# A nanobody interface with the sulfur relay protein TusC

The binder covered a surface of TusC, from Methylomonas koyamae, made of a proline-containing loop, a short strand and adjoining helices, with nonpolar side chains lying among charged ones. All structures and binding outcomes were computed, and none was measured experimentally.

Target sequence: MKSFLFVMRRPPHSGVGLAESLDALLTAAAFDQRVAVLWLDDGVLQLLAQQQPESLALKDTSAIFTALELYEVTELYLERESLQERGLVPEDLILPVRLVGRREINALIGGFAVAVPD

Starting nanobody: QVQLVESGGGLVQPGGSLRLSCAASGSDISNYLMGWYRQAPGEQRESVASMWQRDSPYYADSVKGRFTISRDNAKNTVALQMNSLKPEDTAVYYCHAKRYLRGGTADYWGQGTQVTVSS

Predicted structure:
Amino acid sequence: MKSFLFVMRRPPHSGVGLAESLDALLTAAAFDQRVAVLWLDDGVLQLLAQQQPESLALKDTSAIFTALELYEVTELYLERESLQERGLVPEDLILPVRLVGRREINALIGGFAVAVPD
Amino acid sequence: QVQLVESGGGLVQPGGSLRLSCAASGSDISNYLMGWYRQAPGEQRESVASMWQRDSPYYADSVKGRFTISRDNAKNTVALQMNSLKPEDTAVYYCHAKRYLRGGTADYWGQGTQVTVSS
């Protein structure tokens, strides 16, 4: 079993987004791999309802949460300072996240065998 | 589905402390993002603090270091310990709960409790 951390740094529509990464992370979880997601920097904007790509089958934000629950992907991390710097609060987000301080990010990433950038 | 009732508001001198409590009924809050908002007269309602389950809480910059949010899932309550209170903290404080559902999200609000910081 390998552990994968999907690291989301880019704003919506500028790279591999949440919807595209969802297929890859759910595939790894379906093969009994430990899967977690970390949002930081502009990646936190991927979790705003109005920022979801309109061209994807995942227009319904509840479908994303349901898929994560179904595949038991519960380790959803977000850098606290990235919200604060952008004037955002956890209540603005489409998913429940565990807040992690900036000083703890390197230790979090180091706890996974593979880090997958967006 | 969930009902939220705040208590613990009142009048306090600058530098004083208050502890707000929010009792939830009708649903178990363990799967809710629980938080506190406040609204001063003529101002927009603003987020003060929030907590997903028992993870590290979020605080607005204006209250960081002075306020502490905590939750007790066994008692179905959330609390806000407010220390070193300032006149600028005067507002109606609302308990807020956000639940993530298959059909979207749902937000629930309490009726609010007045906090007045004044000499």
């Amino acid at each position: 079993m390998k552990s994968f951390l999907f690291v989301m740094r880019r704003p919506p529509h500028s790279g591999v987004g949440l919807a595209e990464s969802l297929d890859a992370l759910l595939t790894a979880a379906a093969f009994d791999q430990r899967v977690a997601v970390l949002w930081l920097d502009d990646g936190v904007l991927q979790l705003l309802a109005q920022q979801q790509p309109e061209s994807l089958a995942l227009k319904d934000t509840s479908a994303i949460f349901t898929a994560l629950e179904l595949y038991e992907v519960t380790e959803l991390y977000l850098e606290r300072e990235s919200l604060q710097e952008r004037g955002l609060v956890p209540e603005d987000l489409i998913l429940p996240v565990r807040l992690v301080g900036r000083r703890e990010i390197n230790a979090l990433i180091g706890g996974f065998a593979v880090a997958v950038p967006d | 589905q969930v009902q939220l009732v705040e208590s613990g508001g009142g009048l306090v001198q600058p530098g004083g402390s208050l502890r707000l409590s929010c009792a939830a009924s009708g649903s178990d809050i363990s799967n809710y993002l629980m938080g506190w908002y406040r609204q001063a007269p003529g101002e927009q309602r603003e987020s003060v603090a929030s907590m997903w389950q028992r993870d590290s809480p979020y605080y607005a910059d204006s209250v960081k270091g002075r306020f502490t949010i905590s939750r007790d899932n066994a008692k179905n309550t959330v609390a806000l310990q407010m220390n070193s209170l300032k006149p600028e903290d005067t507002a109606v404080y609302y308990c807020h709960a956000k639940r993530y559902l298959r059909g979207g999200t749902a937000d629930y609000w309490g009726q609010g409790t007045q906090v007045t910081v004044s000499s």

Numbering runs sequentially along each chain, not by an antibody scheme. Replacements were all in the binder, and each trial was compared with the working design, the best up to that point.

## CDR3 and CDR2 along the target loop

Trial 1 changed Tyr100 to Thr in CDR3, where the tyrosine lay against target Phe65, Ile94, Leu95 and Pro96. Predicted affinity fell sharply, and the binder could not be placed reliably. Threonine is probably too short to cover this nonpolar patch.

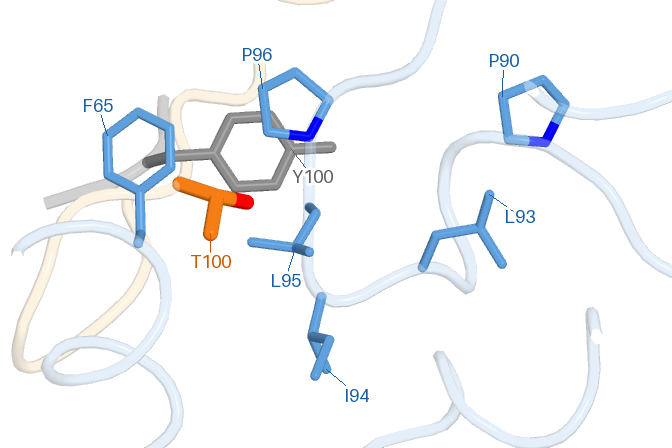
Tyr100 to Thr near target Phe65 and Ile94 to Pro96, with the old side chain gray, the new one orange and target residues blue. In every panel, a dashed line is a polar contact in that particular model; the description keeps to bonds found in a majority of the models.

Trial 2 combined Tyr58 to Leu, Lys98 to Arg and Tyr100 to Phe. Besides the Tyr100 patch, this involved Tyr58's contacts with target Val89, Pro90 and Leu99, and Lys98's hydrogen bond to the target Glu91 backbone. The variant was a far poorer predicted binder, with no dependable placement. This trial alone could not separate the replacements.

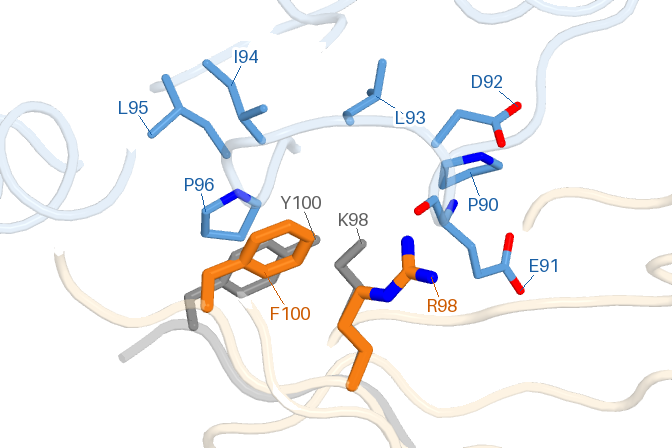
Tyr100 to Phe and Lys98 to Arg beside target Pro90 to Pro96.

Trial 3 changed Pro57 to Glu, at a CDR2 position that grazed target Arg80 and Leu99. This was predicted to diminish binding. The Glu57 backbone hydrogen-bonded to Arg80 and binder Ser56 met target Arg98, gains that leave the decline unexplained.

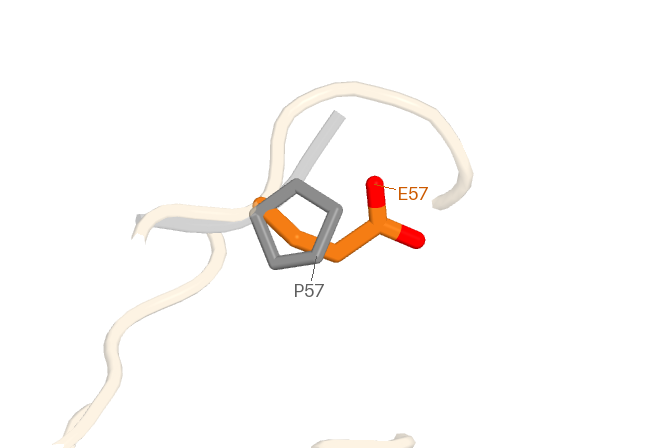
Pro57 to Glu, with no target residue near enough to be drawn.

In trial 4, Leu101 to Gln altered a residue that only brushed target Ser62. Predicted affinity was essentially unchanged, and the replacement was not kept. Glutamine was equally peripheral, which probably explains the tolerance.

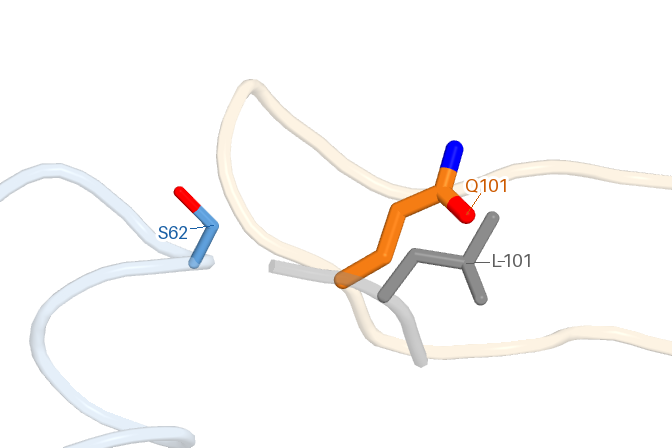
Leu101 to Gln beside target Ser62.

Trial 5 made Tyr58 to Leu alone, removing the ring from target Val89, Pro90 and Leu99. It was predicted to destabilize the complex severely, leaving the binder's position uncertain. A broad, flat side chain seemed necessary here, and this replacement could have accounted for trial 2 by itself.

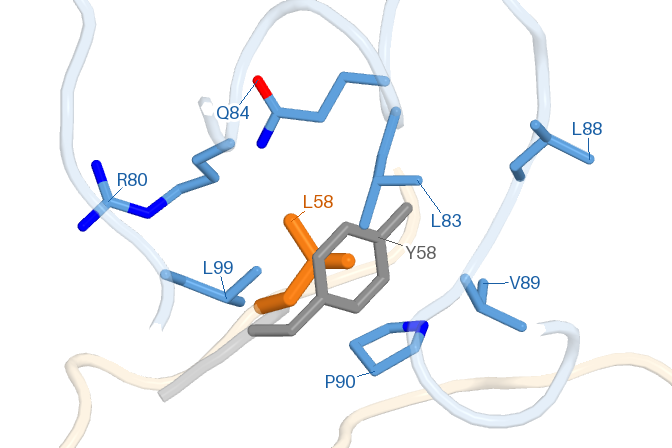
Tyr58 to Leu near target Val89, Pro90 and Leu99.

Trial 6 joined Ser50 to Gly, Asp55 to Asn and Tyr58 to Gly. Ser50 had skimmed target Pro90 and Glu91, Asp55 had rested against target Arg98, and Tyr58 had covered the Val89 patch. Predicted affinity dropped steeply, and no reliable arrangement emerged. Losing the ring was a plausible cause, though not isolated.

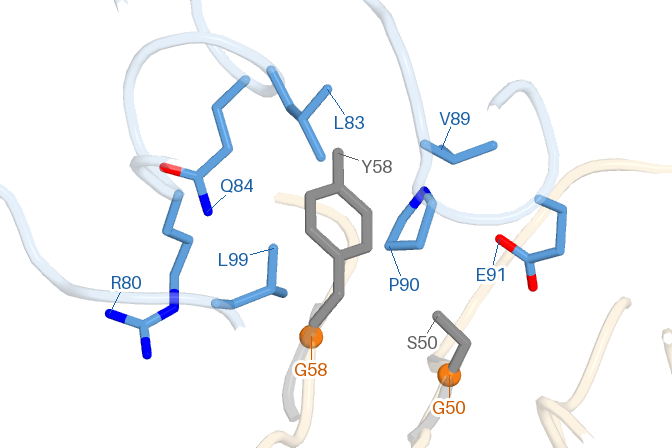
Tyr58 to Gly and Ser50 to Gly near target Val89, Pro90, Glu91 and Leu99.

Trial 7 changed Tyr100 to Lys, over target Phe65 and Ile94 to Pro96. The result was a much poorer predicted binder without a well-defined pose. Lysine has length, but its flexible, charged chain probably suits this patch badly.

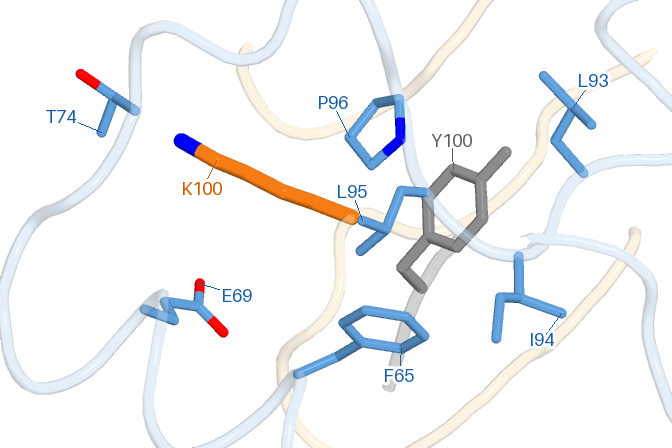
Tyr100 to Lys near target Phe65, Glu69 and Ile94 to Pro96.

Trial 8 changed Trp52 to Tyr, where the indole leaned on target Pro96. Predicted affinity fell. Tyrosine still touched Pro96, so the contacts offered no clear explanation.

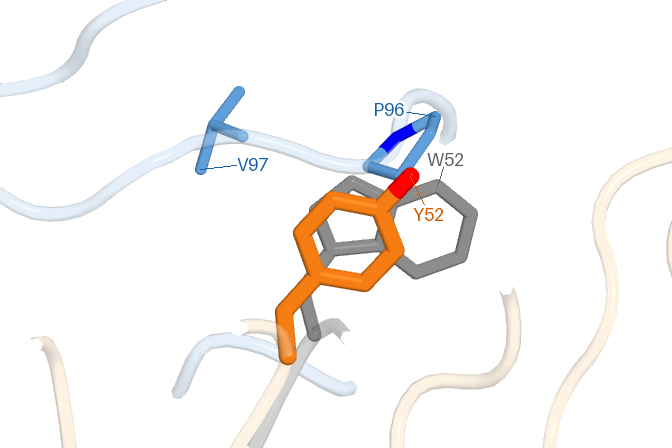
Trp52 to Tyr beside target Pro96 and Val97.

## Position 50 and the surrounding contacts

Trial 9 changed Ser50 to Thr, at the fringe of target Pro90 and Glu91. The replacement was predicted to diminish binding greatly, and the binder's placement became unreliable. The added methyl group may have crowded a tight space.

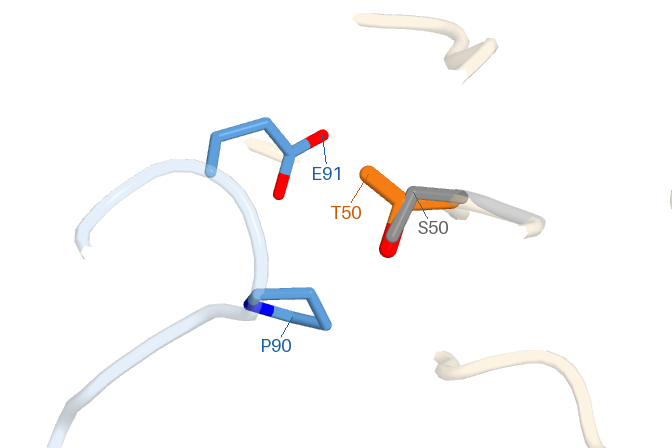
Ser50 to Thr beside target Pro90 and Glu91.

Trial 10 combined Ser50 to Val, Ser56 to Gly and Arg102 to His. Ser50 had lightly touched target Pro90 and Glu91, Ser56 had grazed target Arg80 and Leu99, and the Arg102 backbone had hydrogen-bonded to target Ser62. Predicted affinity fell far, with no trustworthy pose. Valine branches like threonine and may have caused similar crowding, but the other replacements could have contributed.

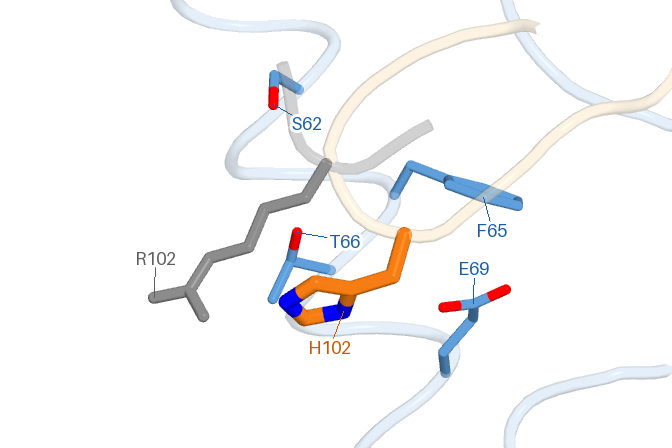
Arg102 to His near target Ser62, Phe65, Thr66 and Glu69.

In trial 11, Tyr58 to Asp replaced the ring covering target Val89, Pro90 and Leu99. This was predicted to destabilize the complex greatly, and the pose was unresolved. A short carboxylate is probably a poor cover for nonpolar residues, even with target Arg80 nearby.

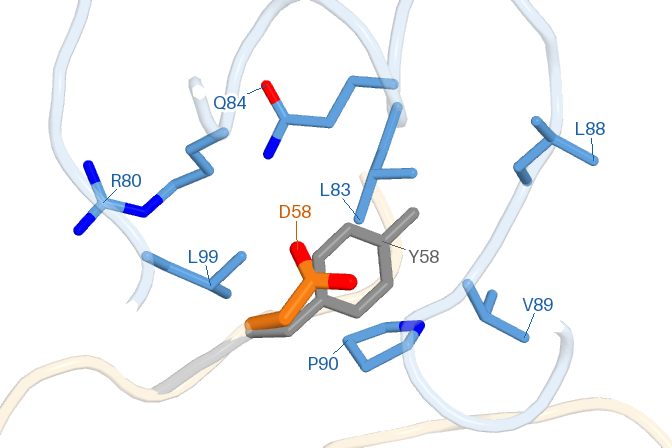
Tyr58 to Asp near target Arg80, Val89, Pro90 and Leu99.

Trial 12 made Ser50 to Ile near target Pro90, Asp55 to Glu at target Arg98, and Tyr100 to Met on the Phe65 patch. This variant was a far poorer predicted binder and could not be positioned with confidence. Branching at position 50 and ring loss at 100 were both plausible causes.

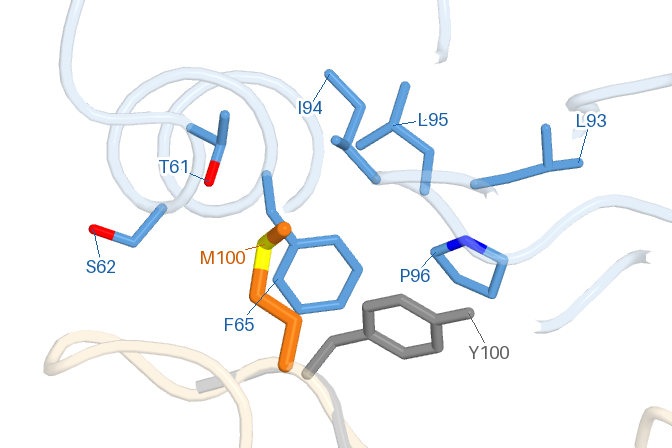
Tyr100 to Met near target Phe65 and Ile94 to Pro96.

## Around target Glu91 and the adjoining strand

Trial 13 changed His96 to Tyr, where the histidine lay against target Glu91. Predicted affinity rose, and the variant became the working design. Tyr96 kept that contact, while binder Tyr58 gained one with target Arg80. The larger ring may have fitted more snugly against the glutamate.

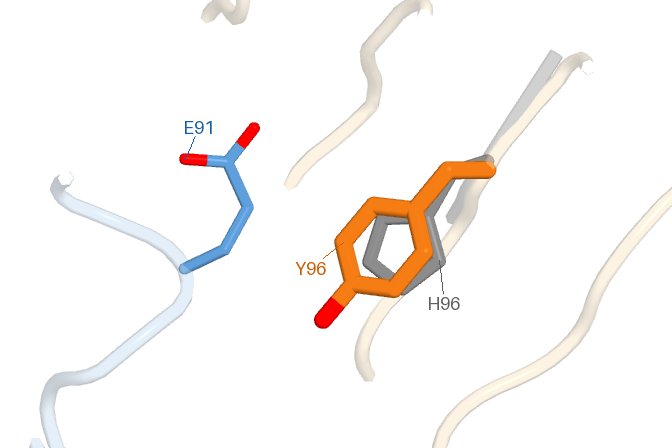
His96 to Tyr beside target Glu91.

Trial 14 combined Trp52 to Met, Arg54 to Asp and Tyr58 to Trp. Trp52 had touched target Pro96, Arg54 had no steady partner, and Tyr58 now reached target Arg80, Gln84, Val89, Pro90 and Leu99. Together they were predicted to boost binding, and all were carried forward.

Met52 met target Pro90 and Leu99, Asp54 met target Arg98, and Trp58 covered Val89, Pro90 and Leu99. Binder Ser50 also gained a hydrogen bond to Glu91, Ser56 a contact with Leu99, and the Pro57 backbone a hydrogen bond to Arg80. An acid facing arginine and a broader ring both made chemical sense, but no replacement could be credited individually.

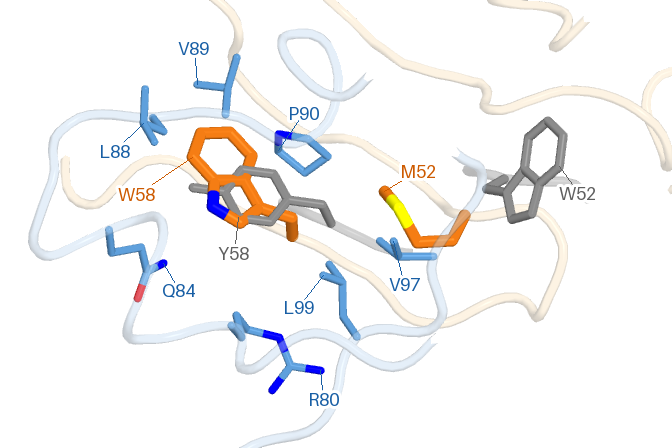
Tyr58 to Trp and Trp52 to Met near target Arg80, Val89, Pro90, Val97 and Leu99.

Trial 15 made Tyr100 to Phe alone, where the tyrosine then touched target Ile94, Leu95 and Pro96. Predicted affinity held about level, and tyrosine was retained. Phenylalanine kept those contacts and reached target Phe65, while binder Met52 added target Val97. The ring evidently mattered more than its hydroxyl.

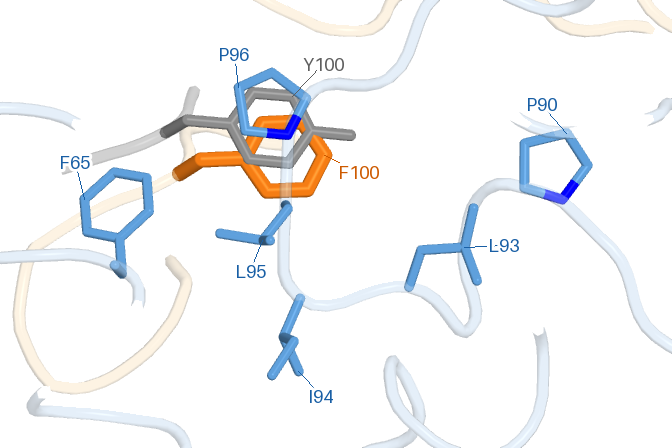
Tyr100 to Phe near target Phe65 and Ile94 to Pro96.

Trial 16 changed Met52 to Tyr, where the methionine nestled against target Pro90 and Leu99. Predicted affinity plunged, and no reliable pose remained. Tyrosine had also trailed tryptophan here, suggesting a problem with its particular shape or hydroxyl rather than with rings in general.

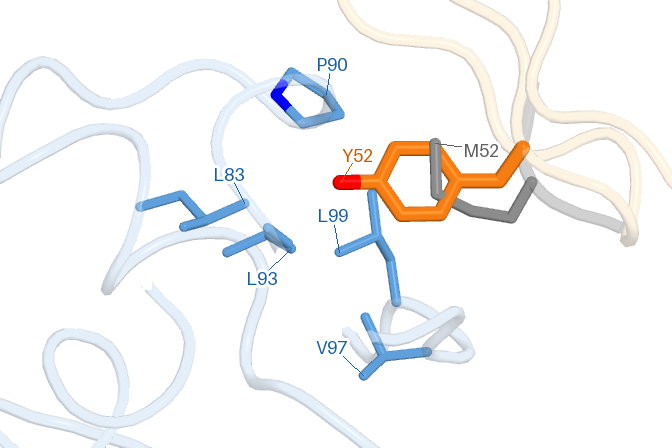
Met52 to Tyr near target Pro90, Leu93, Val97 and Leu99.

Trial 17 changed Trp58 to Gln, taking the indole off target Val89, Pro90 and Leu99. This was predicted to destabilize the complex markedly. Glutamine hydrogen-bonded to target Arg80 and touched Pro90 and Leu99, but not Val89. Binder Ser50 and Ser56 lost their hydrogen bonds to Glu91 and the Leu99 backbone, and Asp54 left Arg98. The ring had probably helped seat the whole of CDR2.

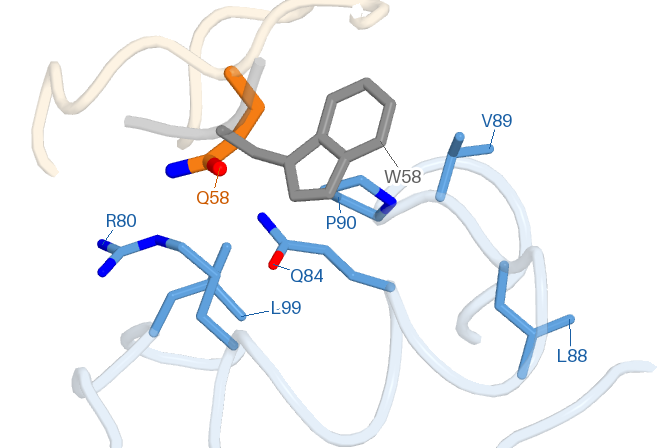
Trp58 to Gln near target Arg80, Val89, Pro90 and Leu99.

Trial 18 changed Gln53 to Pro, where the glutamine made only glancing contact with target Pro96. The variant was a better predicted binder and was adopted. Pro53 settled against Pro96, and binder Met52 shifted from target Pro90 to Pro96 and Val97, although the Ser50 hydrogen bond to Glu91 and the Trp58 contact with Leu99 were lost. Proline may have stiffened the loop while adding nonpolar contact.

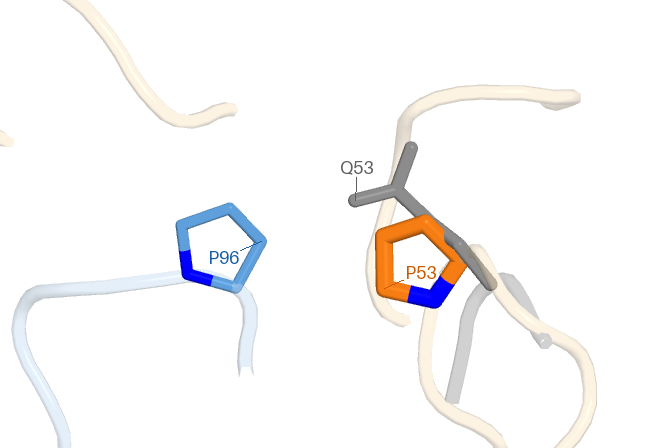
Gln53 to Pro beside target Pro96.

## What the target asks of a binder

The best design overall came from trial 18 and carried Met52, Pro53, Asp54, Trp58 and Tyr96. It was a far better predicted binder than the starting nanobody, with a confidently modelled interface.

Final nanobody: QVQLVESGGGLVQPGGSLRLSCAASGSDISNYLMGWYRQAPGEQRESVASMMPDDSPWYADSVKGRFTISRDNAKNTVALQMNSLKPEDTAVYYCYAKRYLRGGTADYWGQGTQVTVSS

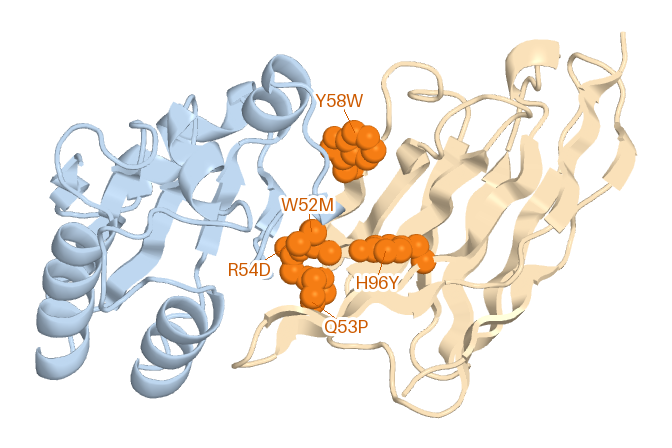
The final complex, with the target pale blue, the binder pale orange and side chains that differ from the start as orange spheres.

The predictions favored aromatic rings on two nonpolar patches: Tyr or Phe at binder position 100 against target Phe65 and Ile94 to Pro96, and Trp or Tyr at 58 against target Val89 and Pro90. Between them, they favored Pro53 on target Pro96 and, as part of a joint change, Met52 and Asp54 along the strand at target Arg98 and Leu99.

Target Glu91 was surrounded by binder Leu33, Tyr37, Ser47, Lys98 and Tyr96, with tyrosine preferred to histidine at 96. At the edges, binder Arg102 formed a salt bridge with target Glu69 and Asp61 hydrogen-bonded to target Gln84, though neither was tested alone. The predictions argued against nonaromatic residues at binder positions 58 and 100, branched side chains in place of Ser50, tyrosine at 52 and glutamate at 57.